Shaping an antibody interface against protein aq_1857

A phenylalanine in a surface loop marks the site on the bacterial protein aq_1857 that concerns us here. Near it lie a helical tyrosine, a valine-rich strand and a cluster of charged residues. The binder is an antibody Fv, numbered sequentially along each chain. All structures and binding effects below come from computation rather than measurement.

The target sequence is: MQEQAQQFIFKVTDKAVEEIKKVAQENNIENPILRIRVVPGGCSGFQYAMGFDDTVEEGDHVFEYDGVKVVIDPFSMPYVNGAELDYVVDFMGGGFTIRNPNATGSCGCGSSFSCG

The starting design is: VH: EVQLQESGPSLVKPSQTLSLTCSVTGDSITNRGWSWIRKFPGNKLEYMGYIIFNDYTYYHPSLKSRISITRDTSKNQYYLQLNSVTTEDTATYYCASYLLDVWGAGTTVTVSS VL: DIVLTQSPATLSVTPGDSVSLSCRASQSISDRLHWYQQKSHESPRLLIKYASERESGIPSRFSGSGSGTDFTLSINSVETEDFGMYFCQQNYTSTVTFGGGTKLEIK

A model of the two together, with the target as the first chain:
């Protein structure tokens, strides 16, 4: 029987953890859960949607970094396996970005962010 | 604009292998994942599985023993292979993007003696 | 598998009517319910994603609502090009499933 269980990897940089905590505090969210989804759109035919969530759903993949939970649903998870969430500051601002080594057509941020 | 076109036989005999091709135009198949779905007589849809980055695949548990999804990036095509077909595999077969936002027109396959 | 039950099976209306199509899930699927249209001899077309988000290019007369187990697709002032099949689809788990469909037909 071929191995069906896949150990998925999703990385979160220290800068991203720091910024998630900052945004959570600014929105009075204790014990933040950041949900990431792959949705249609963007220049490569998909994009990332991010937002705070109240719960971890059954089957979610949970990645915990310094008290921050990042959760990814089982349908999205294989698509972002090995990706990294970072926070990048450039001229006149900053933003979350996901670097996905599997995605050849990514264009900058490629995501939207919201607070639940 | 991404477009998908299914091709392959319209008639397959029981116990044979059904082989279908999806030709993708308007983008490289390496830029996203790809799925196969079928619609039985009576309009019941069944998700069959997908192939995504690094040739990672998922197959519906009911088909797992006889399905294979592969791709050829040099031809910009991906493929469905379904072994040991029976008349119950008669359906319209669709290729679609992983997120199911873009679909092909479908190809009808009849499994009959 | 998560079963999606669509009702009614057939809905006969005249152009200009407003209609609602129902999709009920066998367990909570949060907002992970999507709506498709398939006209005769055409590919399925994504209308609504994540229960209520209209896909780019879809007319504003289409809207979606619901969460958990009960979901609704609404079409305000049906147009002649809207007749066809409508399917719901869930991706709450890796095993994607579809509803049985609602046929929207001219009365």
């Amino acid at each position: 029987m071929q191995e069906q269980a896949q150990q998925f990897i999703f990385k979160v940089t220290d800068k991203a953890v720091e910024e998630i905590k900052k945004v959570a505090q600014e929105n009075n969210i204790e014990n933040p859960i950041l949900r990431i989804r792959v949705v249609p759109g963007g220049c490569s035919g998909f994009q990332y949607a991010m937002g705070f969530d109240d719960t971890v759903e059954e089957g979610d993949h949970v990645f915990e970094y310094d008290g921050v939970k990042v959760v990814i649903d089982p349908f999205s998870m294989p698509y972002v396996n090995g990706a990294e969430l970072d926070y990048v500051v450039d001229f006149m601002g900053g933003g979350f970005t996901i670097r996905n080594p599997n995605a050849t057509g990514s264009c900058g941020c490629g995501s939207s962010f919201s607070c639940g | 604009e991404v477009q998908l076109q299914e091709s392959g036989p319209s008639l397959v005999k029981p116990s044979q292998t059904l082989s279908l091709t999806c030709s993708v135009t308007g983008d490289s198949i390496t830029n996203r994942g790809w799925s196969w779905i079928r619609k039985f007589p009576g309009n019941k849809l069944e998700y069959m599985g997908y192939i995504i980055f690094n040739d990672y695949t998922y197959y519906h548990p009911s088909l797992k023993s006889r399905i294979s999804i592969t791709r050829d990036t040099s031809k910009n095509q991906y493929y469905l292979q379904l072994n040991s077909v029976t008349t119950e595999d008669t359906a319209t077969y669709y290729c679609a993007s992983y997120l199911l936002d873009v679909w092909g027109a479908g190809t009808t396959v009849t499994v009959s003696s | 598998d998560i079963v999606l039950t669509q009702s009614p099976a057939t809905l006969s209306v005249t152009p200009g009517d407003s209609v609602s199509l129902s999709c009920r899930a066998s367990q909570s699927i949060s907002d992970r319910l999507h709506w498709y249209q398939q006209k005769s001899h055409e590919s399925p077309r994504l209308l609504i994603k994540y229960a209520s988000e209209r896909e780019s290019g879809i007319p504003s007369r289409f809207s979606g609502s619901g969460s958990g187990t009960d979901f609704t697709l609404s079409i305000n002032s049906v147009e002649t090009e809207d007749f066809g099949m409508y399917f719901c689809q869930q991706n709450y788990t890796s095993t994607v499933t579809f509803g049985g469909g609602t046929k929207l037909e001219i009365k």

Initially, heavy-chain Tyr98 and light-chain Asn91 and Val96 surround target Phe75. Heavy-chain Ile52 and Phe53 meet target Tyr79, while light-chain Asp31 and Arg32 form salt bridges with target Arg37 and Asp60, respectively.

Heavy-chain Gly33Arg with light-chain Asp31Val sharply lowers predicted affinity. No reliable pose emerges. Arginine may crowd the spot where glycine's backbone hydrogen-bonds to target Tyr79, and valine cannot keep the salt bridge to target Arg37. Either could be responsible.

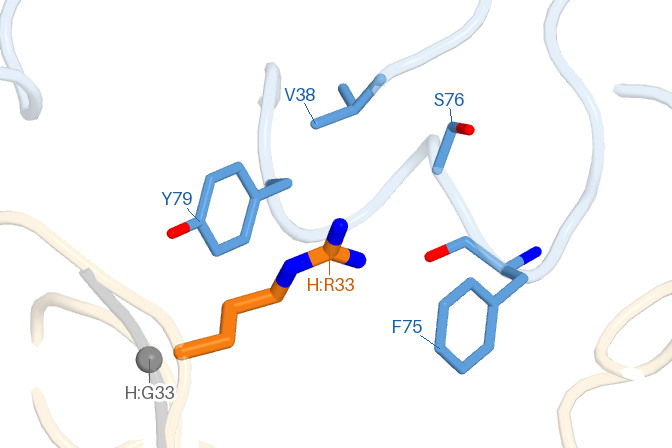
Heavy-chain Gly33Arg, overlaid on the earlier pose near target Phe75 and Tyr79, with the old residue gray, the new orange and the target's residues blue. Throughout, dashed lines are the polar contacts of just the one model drawn; the description keeps to bonds found in a majority of the models.

Heavy-chain Tyr98Gln with Asp101Gln greatly weakens predicted affinity, leaving the pose uncertain. Tyr98 lies against target Phe75 and Tyr79, and Asp101 against target Pro40. A flexible amide is plausibly a poor substitute for a ring among rings, although the edits are not separated.

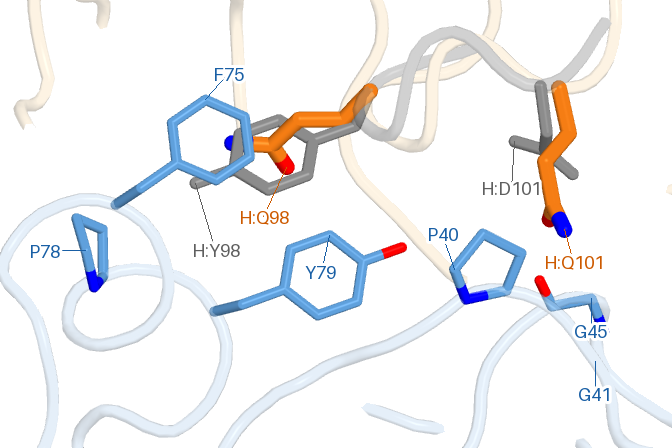
Heavy-chain Tyr98Gln and Asp101Gln, overlaid on the earlier pose near target Pro40, Phe75 and Tyr79.

Heavy-chain Asn31Ile and Leu99Met make the design bind far worse in the model. Isoleucine cannot reproduce asparagine's side-chain hydrogen bonding near target Thr104, and methionine replaces a branched leucine resting on target Val38, Val39 and Pro40. Without a dependable pose, the new contacts are unknown.

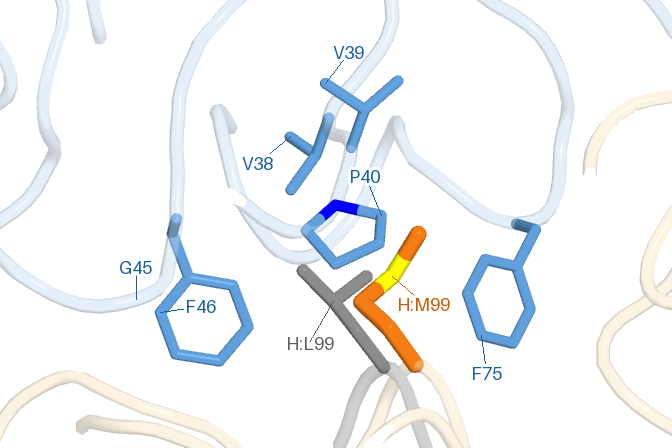
Heavy-chain Leu99Met beside target Val38, Val39 and Pro40.

In the mutant with heavy-chain Arg32Tyr and light-chain Tyr50His, computed binding is much weaker, again without a credible pose. Arg32 only grazes target Ser44, Gly45 and Tyr79, whereas Tyr50 covers target Arg37 and Val39. The smaller histidine may cover that strand less well.

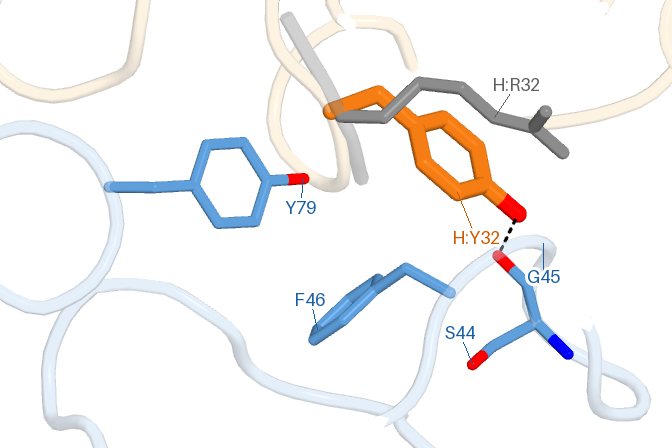
Heavy-chain Arg32Tyr near target Ser44, Gly45 and Tyr79.

When heavy-chain Tyr98Phe with light-chain Asn91His is set against the starting design, predicted binding is superior. Phe98 gives up a hydrogen bond to the backbone of target Phe75 but keeps its packing against Phe75 and Tyr79, suggesting that the ring matters more than the hydroxyl. His91 touches target Phe75 as asparagine does, now with a ring of its own. The pair is carried forward as the best design so far.

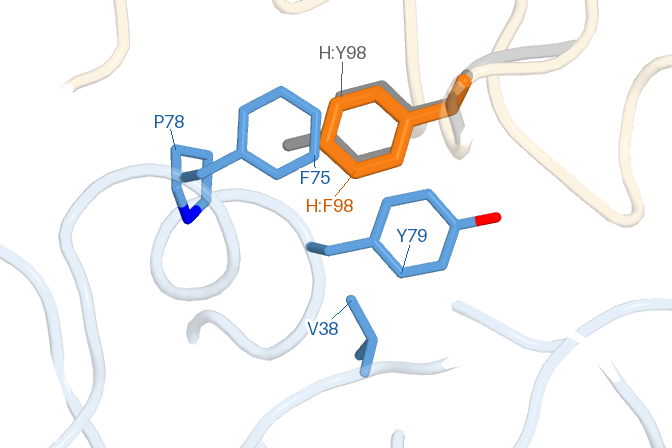
Heavy-chain Tyr98Phe beside target Phe75 and Tyr79.

Heavy-chain Thr57Gln with light-chain Lys49Trp raises predicted affinity. Gln57 loses threonine's backbone hydrogen bond to target Gln4 and finds no lasting partner. At framework position 49, tryptophan drops lysine's hydrogen bond to the backbone of target Pro40 but spreads over both Val39 and Pro40. Covering this nonpolar patch is the likelier source of the gain, though neither edit is tested alone. Both join the best design so far.

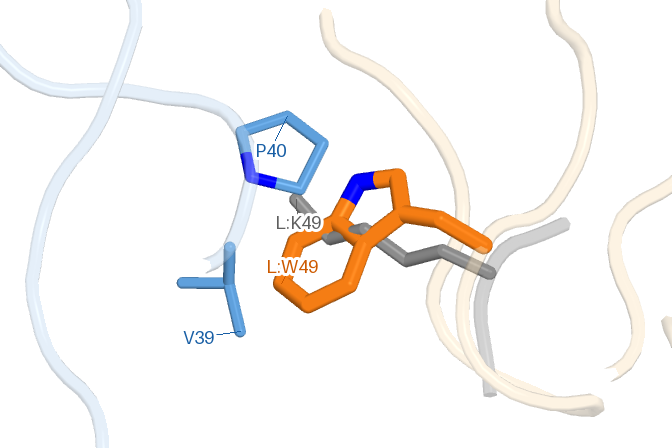
Light-chain Lys49Trp beside target Val39 and Pro40.

Heavy-chain Phe53Ala with light-chain Tyr50Asp weakens modelled affinity. Alanine keeps only target Asn102, losing Phe46, Tyr79 and Ala103. Asp50 gains a salt bridge to target Arg37 but surrenders Val39 and a hydrogen bond to the Val38 backbone, and the salt bridges of light-chain Asp31 and Arg32 disappear. The new charge pair apparently cannot repay these losses.

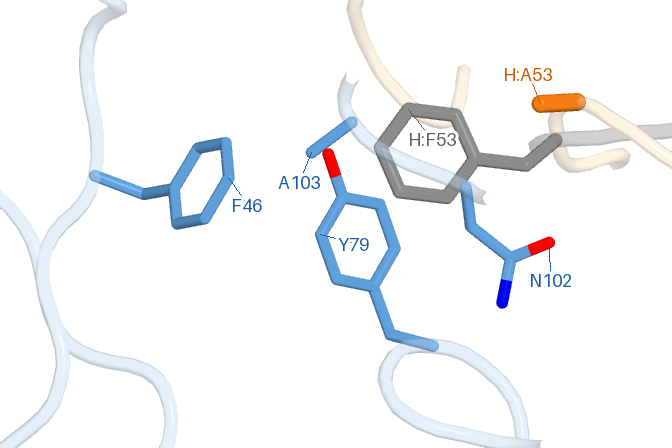
Heavy-chain Phe53Ala near target Phe46, Tyr79, Asn102 and Ala103.

Light-chain His91Phe and Tyr92Glu make the design bind far worse, as computed. Phe91 still meets target Phe75, but Glu92 loses tyrosine's hydrogen bonds to target Glu57 and the Glu58 backbone. Light-chain Ser94 also loses its bond to the target Pro74 backbone. A negative charge probably suits this acidic loop poorly.

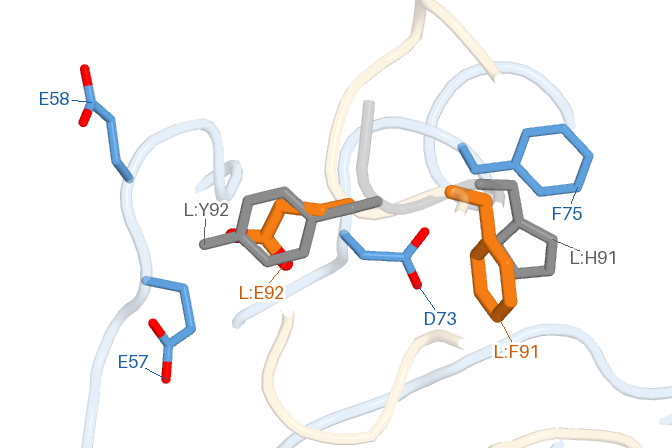
Light-chain Tyr92Glu and His91Phe near target Glu57, Glu58 and Phe75.

With heavy-chain Asn31Ser and Phe98Ile, predicted binding is much weaker than in the best design so far. Serine leaves target Gly105, which Asn31 touches in that design, and Ile98 keeps target Tyr79 but loses Phe75. Heavy-chain Phe53 also parts from target Phe46. As with glutamine earlier, the result suggests that position 98 needs a ring to span both partners.

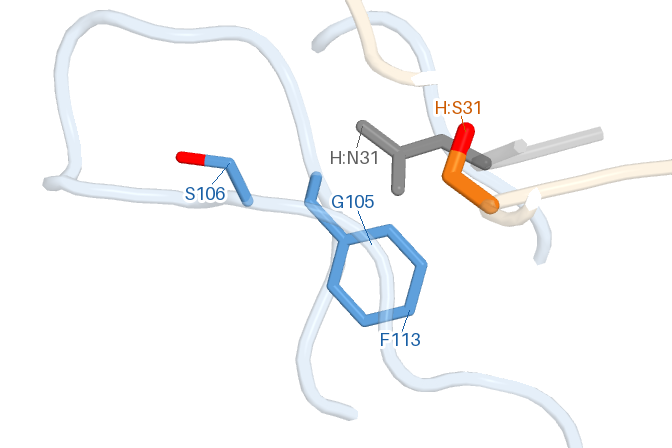
Heavy-chain Asn31Ser near target Gly105 and Ser106.

Heavy-chain Asn31Leu with Arg32Gln proves inferior to the best design so far in computed binding. Leucine loses target Gly105 and merely brushes its neighbours. Gln32 preserves the hydrogen bond that arginine now makes to the target Ser44 backbone and reaches target Phe46, but heavy-chain Phe53 loses that ring, perhaps an unfavorable exchange.

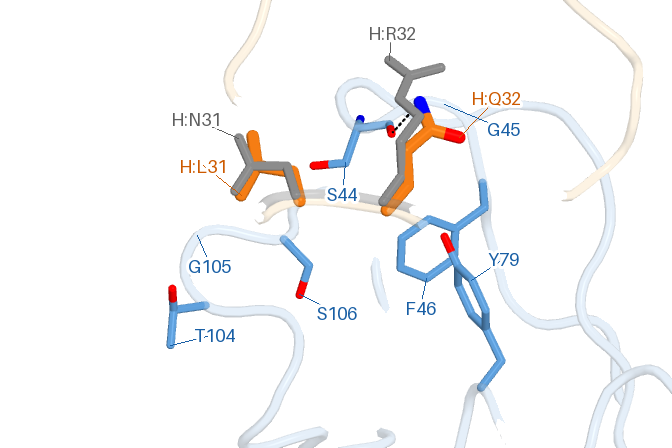
Heavy-chain Asn31Leu and Arg32Gln near target Ser44, Phe46 and Gly105.

Heavy-chain Asn31Gly with light-chain His91Arg keeps predicted affinity about unchanged. Glycine loses target Gly105, Arg91 still lies against target Phe75, and light-chain Arg32 gains contact with target Glu57. Light-chain Tyr50 and Ser94 lose their hydrogen bonds to the target backbone. Unless the edits offset each other, neither Asn31 nor His91 is essential. The pair is not kept.

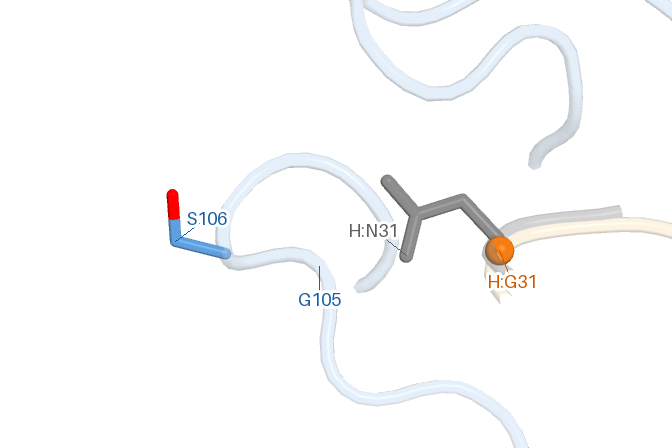
Heavy-chain Asn31Gly near target Gly105 and Ser106.

Light-chain Tyr50Arg with Tyr92Lys greatly weakens expected affinity. Arg50 puts a positive charge beside target Arg37 and loses Val38 and Val39. Lys92 forms a salt bridge with target Glu57 but loses the Glu58 backbone, while light-chain Arg32 switches from target Asp60 to Glu57. Charge pairing again seems insufficient to replace the tyrosines.

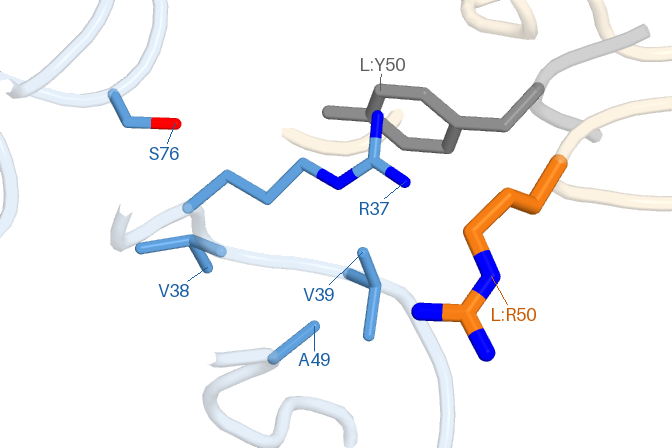
Light-chain Tyr50Arg near target Arg37, Val38 and Val39.

Heavy-chain Ile52Val and Leu99Met make the design bind worse in the prediction. Valine retains target Pro78 and Tyr79 with a smaller side chain. Methionine retains the strand but loses target Phe46, which leucine reaches in the best design so far. Even conservative edits may loosen the fit here.

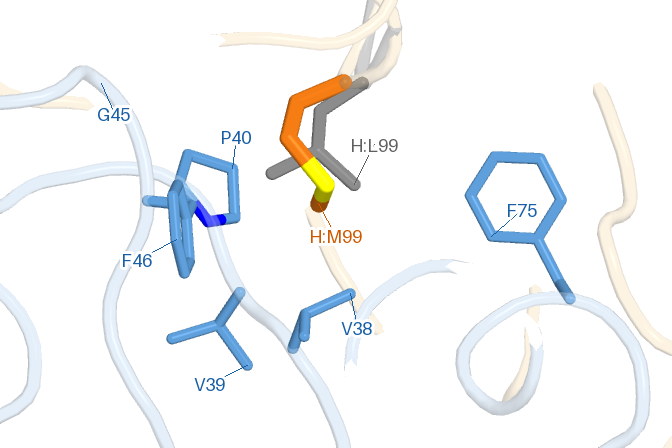
Heavy-chain Leu99Met near target Val38, Val39, Pro40 and Phe46.

In the mutant with heavy-chain Ile52Glu and light-chain Ser30Thr, modelled binding is far weaker. Threonine sits closer against target Glu57, but Glu52 loses target Tyr79, and heavy-chain Phe53, Tyr56 and Leu99 lose target Phe46, Pro78 and Pro40, respectively. A carboxylate on this largely nonpolar surface probably unsettles the surrounding packing.

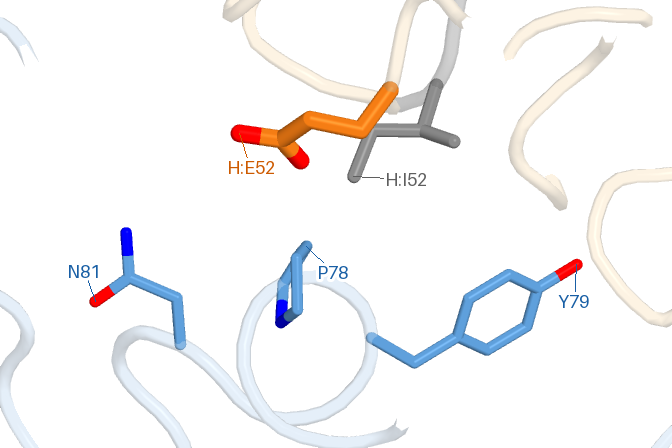
Heavy-chain Ile52Glu beside target Pro78 and Tyr79.

Heavy-chain Gly33Ser with light-chain Arg32Glu is far inferior to the best design so far in predicted binding, and yields no trustworthy pose. Although Arg32 lies near target Arg35 and Arg37, it pairs with Asp60 and touches Asp73, both of which could repel glutamate. Alternatively, even serine may be too large beside target Tyr79.

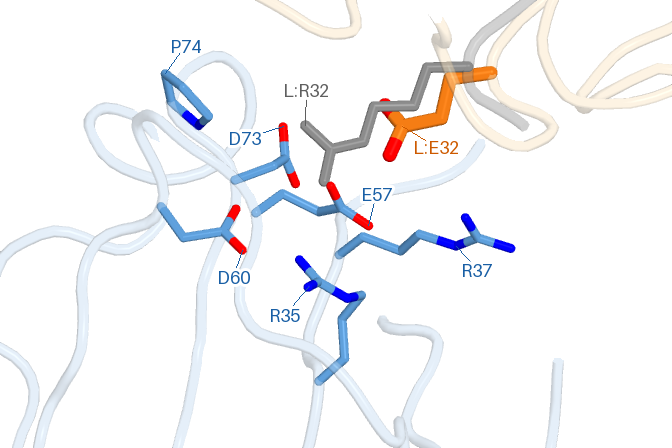
Light-chain Arg32Glu among target Arg35, Arg37, Asp60 and Asp73.

The best design overall carries heavy-chain Thr57Gln and Tyr98Phe with light-chain Lys49Trp and Asn91His. It is predicted to bind far better than the start, with a confidently modelled interface.

Its sequence is: VH: EVQLQESGPSLVKPSQTLSLTCSVTGDSITNRGWSWIRKFPGNKLEYMGYIIFNDYQYYHPSLKSRISITRDTSKNQYYLQLNSVTTEDTATYYCASFLLDVWGAGTTVTVSS VL: DIVLTQSPATLSVTPGDSVSLSCRASQSISDRLHWYQQKSHESPRLLIWYASERESGIPSRFSGSGSGTDFTLSINSVETEDFGMYFCQQHYTSTVTFGGGTKLEIK

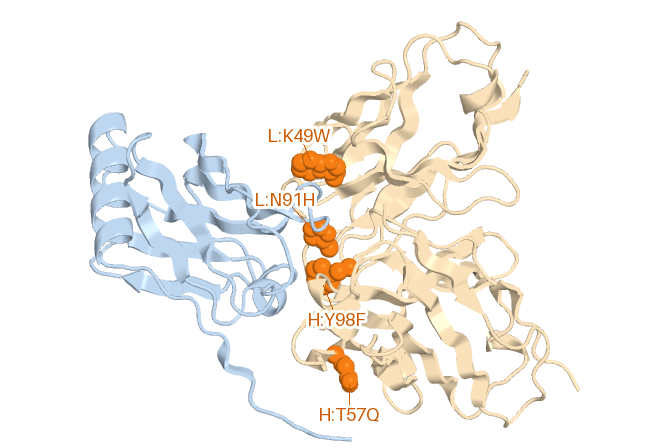
The final complex, with the target pale blue, the binder pale orange and the changed side chains as orange spheres.

Because every mutant pairs two edits, preferences at single positions remain inferences. The predictions favor nonpolar packing around target Phe75, Pro78 and Tyr79, with phenylalanine at heavy-chain 98 and 53, isoleucine at 52 and glycine at 33. Along target Val38 to Pro40, they favor heavy-chain Leu99 and light-chain Trp49 and Tyr50. At the charged edge, they favor light-chain Tyr92 against target Glu57 and Glu58, with light-chain Asp31 and Arg32 keeping their salt bridges. Heavy-chain 31 and light-chain 91 appear to allow some variation. The changes to avoid are enlarging heavy-chain Gly33, putting charge on the nonpolar core, and trading a well-packed aromatic ring for a salt bridge.